# Nanobody substitutions against a TubC docking domain

A tryptophan in a loop of the target, just past the end of a helix, lay at the heart of this site, where two of the nanobody's binding loops converged. The target was a TubC N-terminal docking domain-containing protein from Pseudomonadaceae, possibly represented here by a single domain.

Target sequence: MAAIDYLREQGLTAQRVGSRVRLKPKGLITEDVRQYVKKHRLVLLAELAANDGEARRMSWKVIRDGRALCTMIGEPTTYHEAQEIARWRWPDAEILEN

Starting nanobody (VHH): DVQLVESGGGLVQPGGSLRLSCAASGFTFRNYALSWFRQAPGKEREFIGAIDLRYGMMYYADSEKGRFTISRDNSKNTLYLQMNSLRPEDTAVYYCAAGTLGRRFTADEVDYWGQGTLVTVSS

In silico complex, binder last:
């Protein structure tokens, strides 16, 4: 089992930001999660790099019903992370690189 | 009670800059966003952009081409709108709003409105 699977079981998504692992949503980050990330930081970074494959971008166009709804901006995410964030608010959203 | 108080509006020349502030108080829900809207004379309220409170993501109307920047300070309850390269078409009452980001960013999905602050862009 990959080291990241524990985080996913806690309902968290993880992304590589430089030499750090960033977790979302912050409300689900427990002390056990923090200790786990500290202990496994290097293997988590390796798994994120190996399994991510996609460029990280700060800006994404959100599309609903074939129309541009807005531009979403934040910390760098992969396409799939960004799609997850957009679809939490709008389940039918598609995203495009901006 | 939730209160939203805008400030920073005024008269500015074309090409100028202005920074609006919105002091939010009361409470926040995790699925809420703090937003800016504007209403030009004779028009409906138009979405400018928002910051969601769950992910901290910023959302900008597609019509905004980088002249306006939304930010929130570390106190978490003050929203800013930095407006640059202002044009006469930007003349409007600017409103701070709180609520969920609806299906189309329409004003009828806002739960709380501020009083608005007038921005006039004229020579």
């Amino acid at each position: 089992m990959a080291a990241i699977d524990y985080l996913r079981e806690q309902g968290l998504t993880a992304q590589r930001v430089g030499s750090r692992v960033r977790l979302k949503p912050k409300g689900l980050i427990t002390e056990d999660v923090r200790q786990y990330v500290k202990k496994h930081r290097l293997v988590l970074l390796a798994e994120l790099a190996a399994n991510d494959g996609e460029a990280r971008r700060m800006s994404w166009k959100v599309i609903r019903d074939g129309r541009a709804l807005c531009t979403m901006i934040g910390e760098p995410t992969t396409y799939h992370e960004a799609q997850e964030i957009a679809r939490w608010r709008w389940p039918d959203a598609e995203i495009l690189e901006n | 009670d939730v209160q939203l108080v805008e400030s920073g509006g005024g008269l500015v020349q074309p090409g100028g800059s202005l920074r609006l502030s919105c002091a939010a108080s009361g409470f926040t829900f995790r699925n809420y966003a703090l937003s800016w809207f504007r209403q030009a004379p004779g028009k409906e309220r138009e979405f400018i952009g928002a910051i969601d409170l769950r992910y901290g993501m910023m959302y900008y109307a597609d019509s905004e081409k980088g002249r306006f920047t939304i930010s929130r300070d570390n106190s978490k309850n003050t929203l800013y709108l930095q407006m640059n390269s202002l044009r006469p078409e930007d003349t409007a009452v600017y409103y701070c709003a709180a609520g969920t980001l609806g299906r189309r960013f329409t004003a009828d999905e806002v739960d709380y409105w501020g009083q608005g602050t007038l921005v006039t862009v004229s020579s």

All structures were predicted, and every outcome was computed from their interfaces rather than measured. Numbering runs sequentially along each chain and follows no antibody scheme.

That tryptophan, target Trp90, initially met binder Tyr59 from CDR2 and Leu101, Gly102 and Phe105 from CDR3. Binder Arg54 and Tyr55 rested on the target helix at Trp88, while binder Met58 and Tyr60 made backbone hydrogen bonds with a target strand at Ile73 and Thr71. Each variant was built on, and compared with, the incumbent, meaning the best design so far.

## 1. Binder positions 103 and 104

With p.Arg103Leu + p.Arg104Ser, the modelled interface was essentially unchanged, and the starting design remained the incumbent. In CDR3, Arg103 had packed against target Arg64 and bonded to it through the backbone, bringing like charges together; leucine lay against target Arg89 instead. Serine gave up the salt bridge from position 104 to target Asp65 and only grazed target Leu69. Relief of repulsion may have offset the lost attraction.

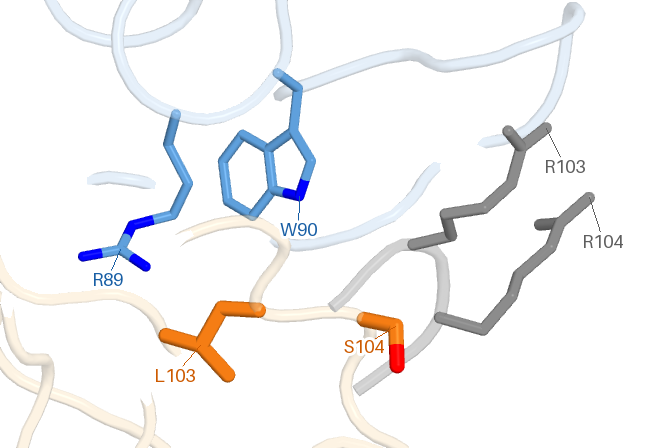
The p.Arg103Leu + p.Arg104Ser pair near target Arg89 and Trp90, with the old binder laid onto the new pose, old side chains gray, new ones orange and target residues blue. Here and below, any dashes link polar atoms that lie close in one sampled model; the text counts only contacts that most of the models share.

## 2. Binder position 104

The substitution p.Arg104Trp improved the modelled interface and was carried forward. The salt bridge to target Asp65 gave way to packing against target Arg89 and Trp90. The pose shifted: binder Glu109 formed a salt bridge with target Arg89, and binder Arg103 moved away from the like charge of target Arg64. A broad indole ring suits both arginine and aromatic neighbours, although the rearrangement may have contributed as much.

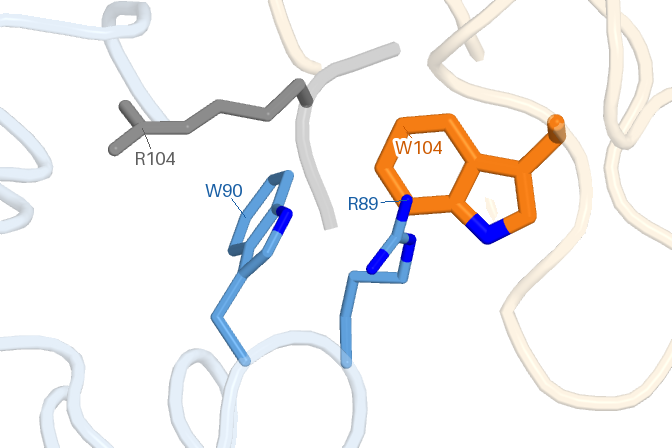
The p.Arg104Trp site with target Arg89 and Trp90, the old binder superposed on the new pose.

## 3. Binder positions 57 and 105

After p.Met57Trp + p.Phe105Trp, the modelled interface deteriorated sharply. In CDR2, Trp57 kept methionine's contacts with target Met72, Ile73, Gly74 and Ile85 and also reached Thr77. In CDR3, Trp105 covered target Leu69, Cys70 and Trp90, as phenylalanine had. These contacts did not explain the decline; excess bulk was possible, but this pair could not show where.

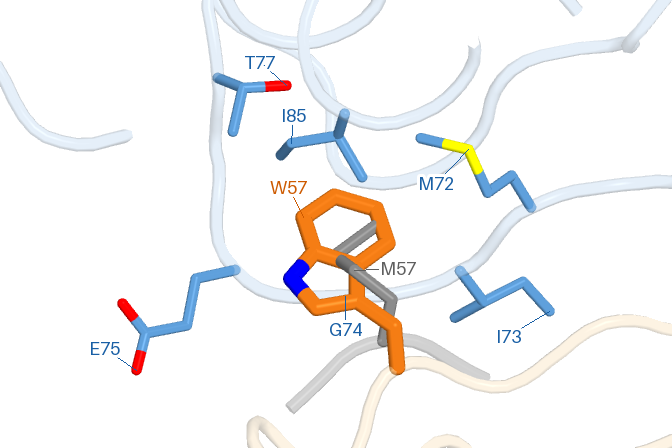
The p.Met57Trp site among target Met72, Ile73, Gly74, Glu75, Thr77 and Ile85.

## 4. Binder position 58

Introducing p.Met58Ile left the modelled interface much as it was, and the incumbent stayed. Both residues paired their backbone with that of target Ile73. Such a bond uses no side-chain atoms, which probably explained the tolerance.

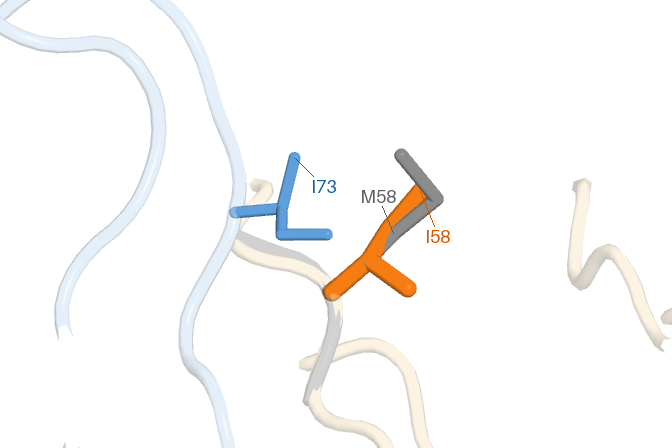
The p.Met58Ile site beside target Ile73.

## 5. Binder positions 58 and 102

The pair p.Met58Thr + p.Gly102Arg improved the modelled interface, giving a new incumbent. Thr58 preserved the backbone pairing with target Ile73. In CDR3, Arg102 retained glycine's backbone bond to target Arg89, added packing against target Trp88 and Arg89, and hydrogen-bonded to the Trp88 backbone. Framework Asp62 of the binder also traded its bond to target Thr71 for backbone pairing with target Leu69. The arginine made the more visible change, but neither substitution could be credited alone.

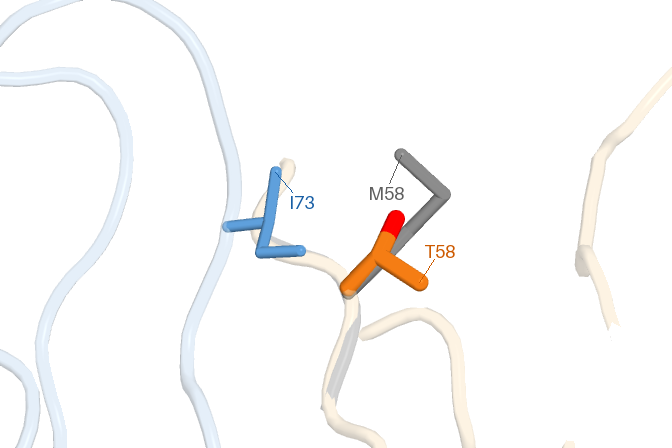
The p.Met58Thr site beside target Ile73.

## 6. Binder position 99

With p.Gly99Ile, the modelled interface improved, and this variant became the incumbent. Glycine had made no steady target contact, and isoleucine merely brushed target Arg89, but the pose shifted. Binder Thr58 gained a hydrogen bond to the backbone of target Ile73, and binder Tyr59 and Asp62 settled against target Cys70. Meanwhile, Asp62 left target Ala68 and Leu69, and binder Arg102 stopped packing against target Trp88. The benefit was probably indirect, perhaps because replacing a flexible glycine with a branched residue reshaped CDR3.

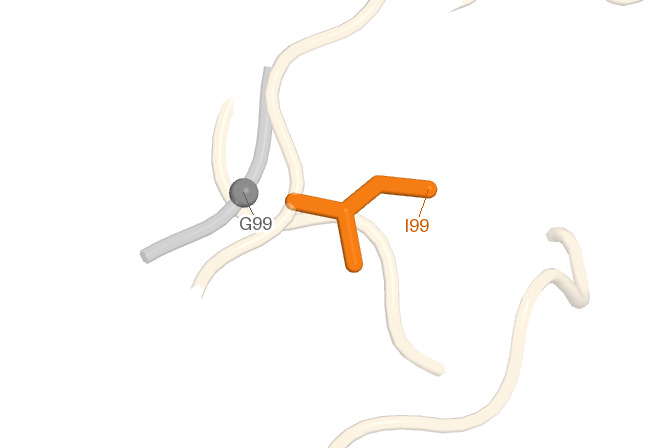
The p.Gly99Ile site, with the old binder laid onto the new pose and no target residue near enough to draw.

## 7. Binder positions 55 and 102

Combining p.Tyr55Leu + p.Arg102Glu made no appreciable difference to the modelled interface, and neither was kept. Leucine held tyrosine's contact with target Trp88 but lost target Ile85. Glu102 did what arginine had done in the shifted pose, bonding through its backbone to target Arg64 and Arg89 and resting on target Pro91. Charge at this position appeared to matter little.

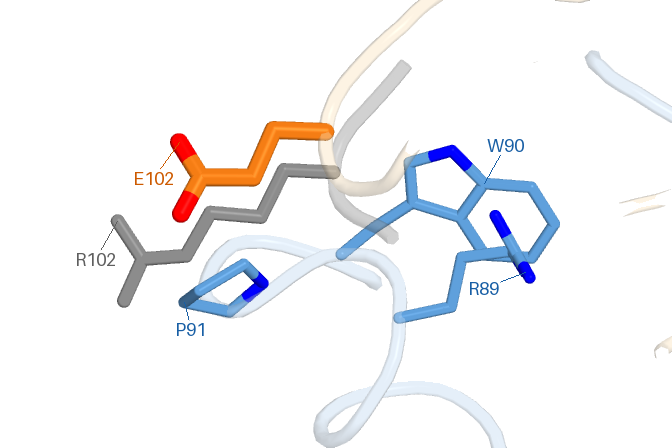
The p.Arg102Glu site with target Arg89, Trp90 and Pro91.

## 8. Binder position 102

Under the reversion p.Arg102Gly, the modelled interface held steady, and the incumbent kept its arginine. Glycine lost the packing against target Pro91 but maintained the backbone bonds to target Arg64 and Arg89. Whatever the arginine side chain had offered when it arrived, it seemed dispensable in this pose.

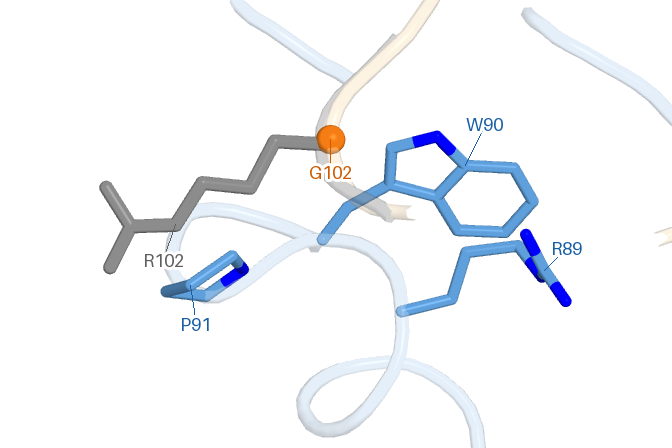
The p.Arg102Gly site near target Arg89, Trp90 and Pro91.

## 9. Binder position 59

The substitution p.Tyr59Trp made the modelled interface deteriorate greatly. Tyrosine had nestled among target Cys70, Met72 and Trp90, spanning strand and loop. Tryptophan kept those partners and reached target Val62, while binder Met57 lost its contact with target Ile73. The larger ring may have disturbed a close fit, and touching more of the target was no compensation.

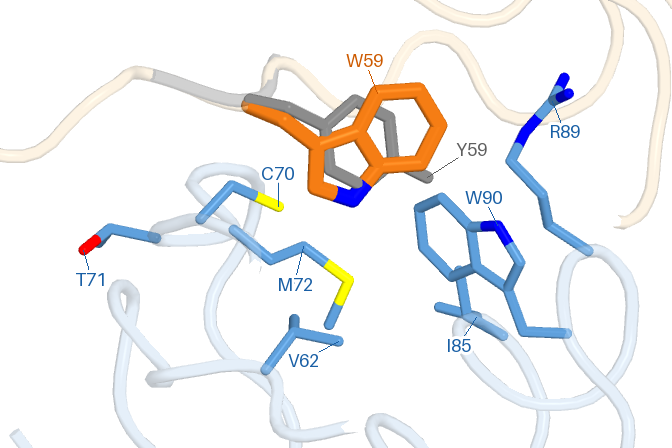
The p.Tyr59Trp site with target residues including Val62, Cys70, Met72 and Trp90.

## 10. Binder positions 31 and 59

With p.Asn31Trp + p.Tyr59Arg, the modelled interface deteriorated severely. The binder could not be placed reliably, so no new contacts could be assigned. Asn31 in CDR1 had only skimmed target Trp88 and Arg89, whereas Tyr59 had occupied the largely nonpolar patch of target Cys70, Met72 and Trp90. Putting a charge there was a plausible cause, though the CDR1 substitution could not be excluded.

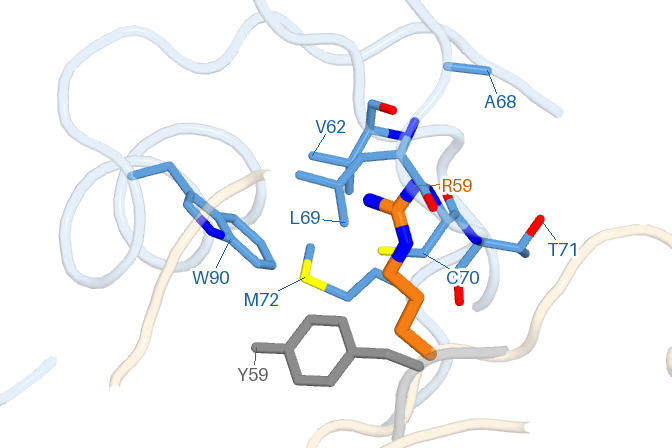
The p.Tyr59Arg site, laid onto the earlier design's pose, with target residues including Val62, Cys70, Met72 and Trp90.

## 11. Binder position 105

On its own, p.Phe105Trp left the modelled interface about level and was not adopted. Tryptophan preserved the packing against target Leu69, Cys70 and Trp90 and added Arg89. This tolerance pointed to p.Met57Trp as the likelier problem in variant 3, although the incumbent had changed in between.

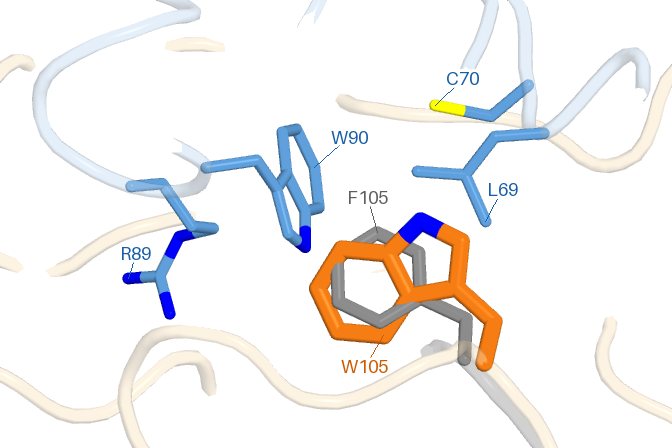
The p.Phe105Trp site among target Leu69, Cys70, Arg89 and Trp90.

## 12. Binder positions 55 and 101

Following p.Tyr55Arg + p.Leu101Asp, the modelled interface deteriorated markedly. Both original residues had lain against the target helix, Tyr55 on its Ile85 and Trp88, and Leu101 on its Trp88 and Arg89. Arginine scarcely reached Ile85, and aspartate hardly met Arg89 despite their opposite charges. The pose shifted, and binder Thr58, Asp62 and Arg102 lost hydrogen bonds. This face of the helix seemed to prefer nonpolar cover, though the two effects were not separated.

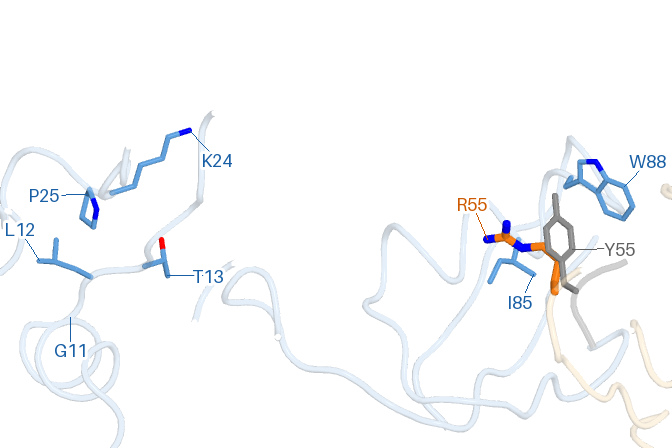
The p.Tyr55Arg site with target residues including Lys24, Pro25, Ile85 and Trp88.

## 13. Binder position 58

The variant p.Thr58Val had a modelled interface comparable to the incumbent's, so threonine stayed. Valine, similar in shape but lacking a hydroxyl, lost the side-chain bond to the backbone of target Ile73 while keeping the main-chain pairing. The hydroxyl apparently added little.

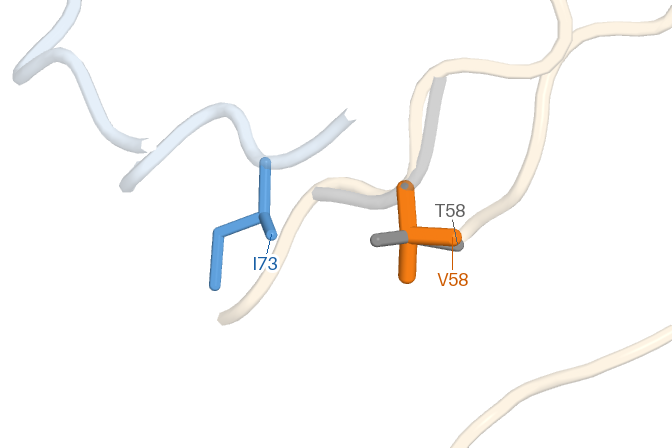
The p.Thr58Val site beside target Ile73.

## 14. Binder position 55

With p.Tyr55Phe, the modelled interface hardly changed, and the incumbent stood. Phenylalanine lay against target Ile85 and Trp88 just as tyrosine had. Together with the leucine in variant 7, this suggested that nonpolar surface mattered here more than the hydroxyl.

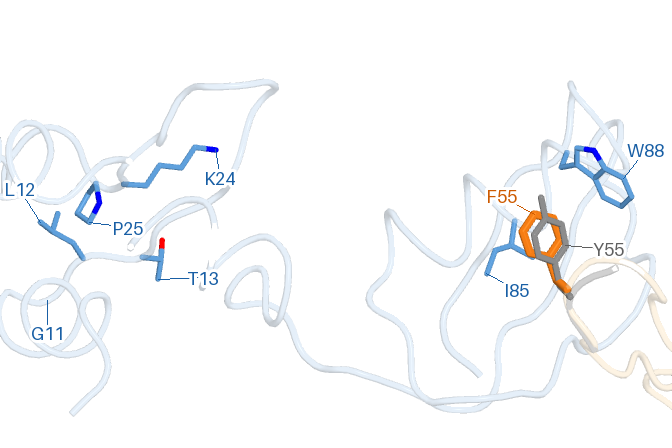
The p.Tyr55Phe site with target residues including Lys24, Pro25, Ile85 and Trp88.

## 15. Binder positions 30 and 59

The pair p.Arg30His + p.Tyr59Arg caused the modelled interface to deteriorate steeply, and no trustworthy pose emerged. Arg30 in CDR1 had made only glancing contact with target Trp88. Variant 10 had fared similarly with a different peripheral substitution, strengthening the inference that arginine could not replace the tyrosine ring against target Cys70, Met72 and Trp90.

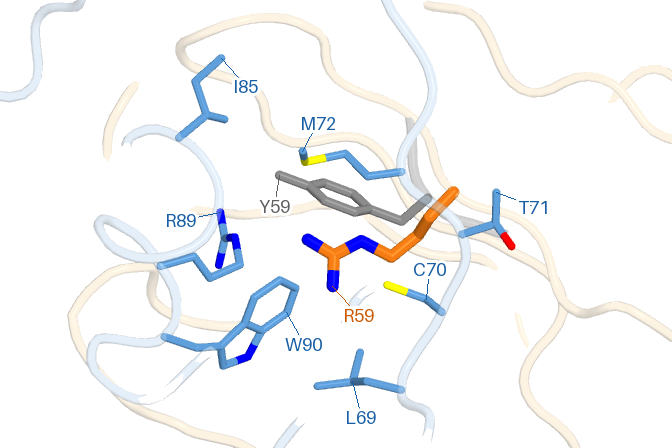
The p.Tyr59Arg site, superposed on the earlier design's pose, with target residues including Cys70, Met72, Ile85 and Trp90.

## 16. Binder position 102

Taken alone, p.Arg102Glu left the modelled interface effectively the same and was not retained. The backbone bonds to target Arg64 and Arg89 persisted, as did packing against target Pro91. A negative charge brought no evident benefit even near these arginines, probably because the main chain was what engaged them.

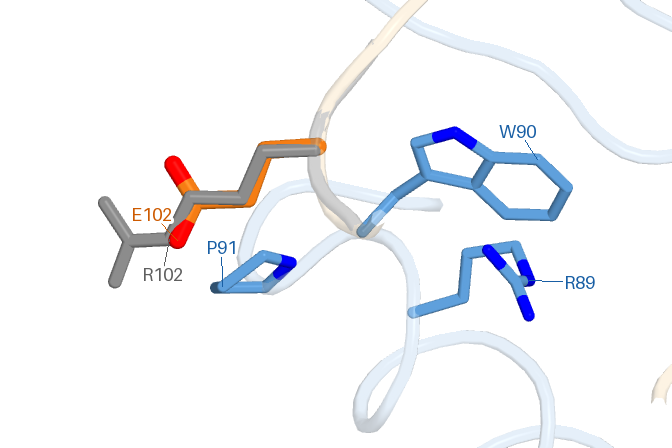
The p.Arg102Glu site beside target Arg89, Trp90 and Pro91.

## 17. Binder positions 54 and 103

After p.Arg54Gln + p.Arg103Tyr, the modelled interface deteriorated substantially. Like the arginines before them, Gln54 rested on target Trp88 and Tyr103 bonded through its backbone to target Trp90. The losses appeared elsewhere, as binder Asp62 gave up its packing against target Cys70 and its bond to the backbone of target Thr71. Local contacts did not explain the result or single out either substitution.

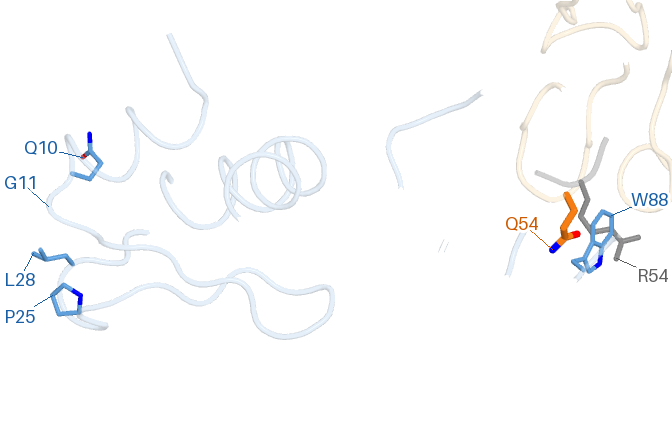
The p.Arg54Gln site with target Gln10, Gly11, Pro25, Leu28 and Trp88.

## 18. Binder position 103

With p.Arg103Pro, the modelled interface deteriorated heavily. The backbone bond to target Trp90 survived, but binder Thr58 lost its side-chain bond to target Ile73, and binder Asp62 lost the same contacts as in variant 17. Proline restricts backbone geometry, yet the similar losses with tyrosine hinted more generally that changing this residue could alter how the binder sat along the target strand.

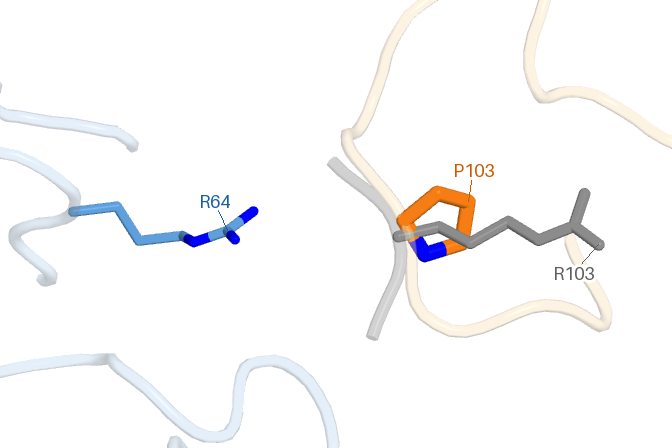
The p.Arg103Pro site near target Arg64.

## 19. Binder position 102

The substitution p.Arg102Trp had little effect on the modelled interface, leaving the incumbent in place. Tryptophan reproduced arginine's backbone bonds to target Arg64 and Arg89 and its contact with target Pro91. In this pose, the position appeared as indifferent to size as to charge.

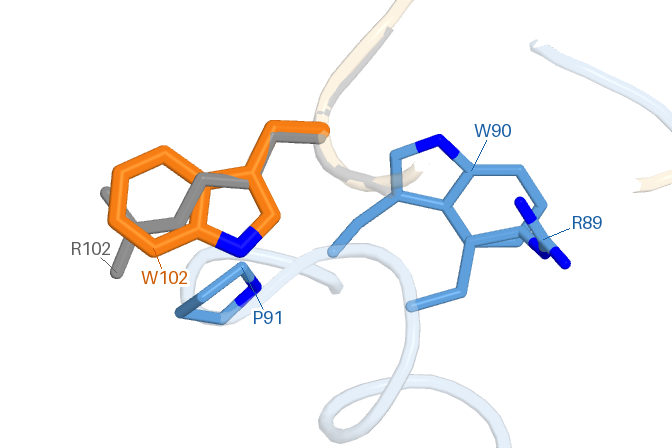
The p.Arg102Trp site with target Arg89, Trp90 and Pro91.

## The resulting design and the target's preferences

The best design was variant 6, which carried p.Met58Thr + p.Gly99Ile + p.Gly102Arg + p.Arg104Trp. Its modelled interface was confidently predicted and greatly improved over the start.

Final sequence: DVQLVESGGGLVQPGGSLRLSCAASGFTFRNYALSWFRQAPGKEREFIGAIDLRYGMTYYADSEKGRFTISRDNSKNTLYLQMNSLRPEDTAVYYCAAITLRRWFTADEVDYWGQGTLVTVSS

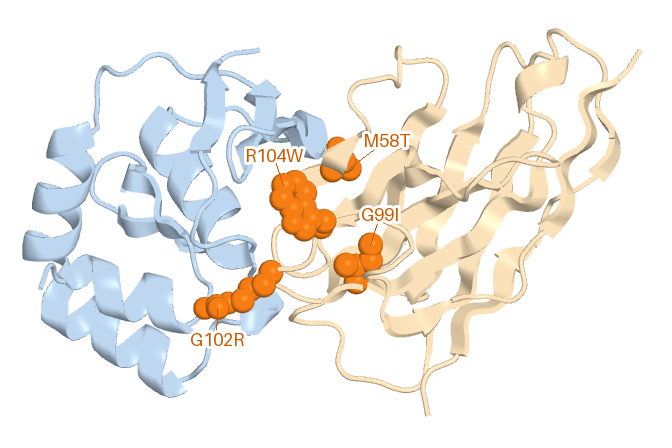
The whole final complex, with the target pale blue, the binder pale orange and side chains that differ from the start as orange spheres.

The predictions favored a binder that paired with the target strand and covered the neighbouring surface with nonpolar side chains. The backbones of binder residues 58 and 60 bonded to target Ile73 and Thr71, supported by binder Asp62, which bonded to Thr71 and formed a salt bridge with target Lys61. Around target Trp90, the preferred binder residues were tyrosine at 59 and an aromatic ring, phenylalanine or tryptophan, at 105. Against the target helix, the models favored tyrosine, phenylalanine or leucine at binder position 55 and retained Leu101, with binder Asp52 countering the charge of target Arg89.

In CDR3, the predictions favored isoleucine at 99, probably for loop shape, and tryptophan at 104, which finally lay against target Arg64, Arg67 and Leu69. Binder positions 58 and 102 worked mainly through their backbones and accepted every side chain tried.

The predictions argued against tryptophan or arginine at binder position 59 and proline at 103. On the less direct evidence of paired substitutions, they also disfavored extra bulk at 57, charges at 55 and 101 together, and replacing Arg54 and Arg103 together.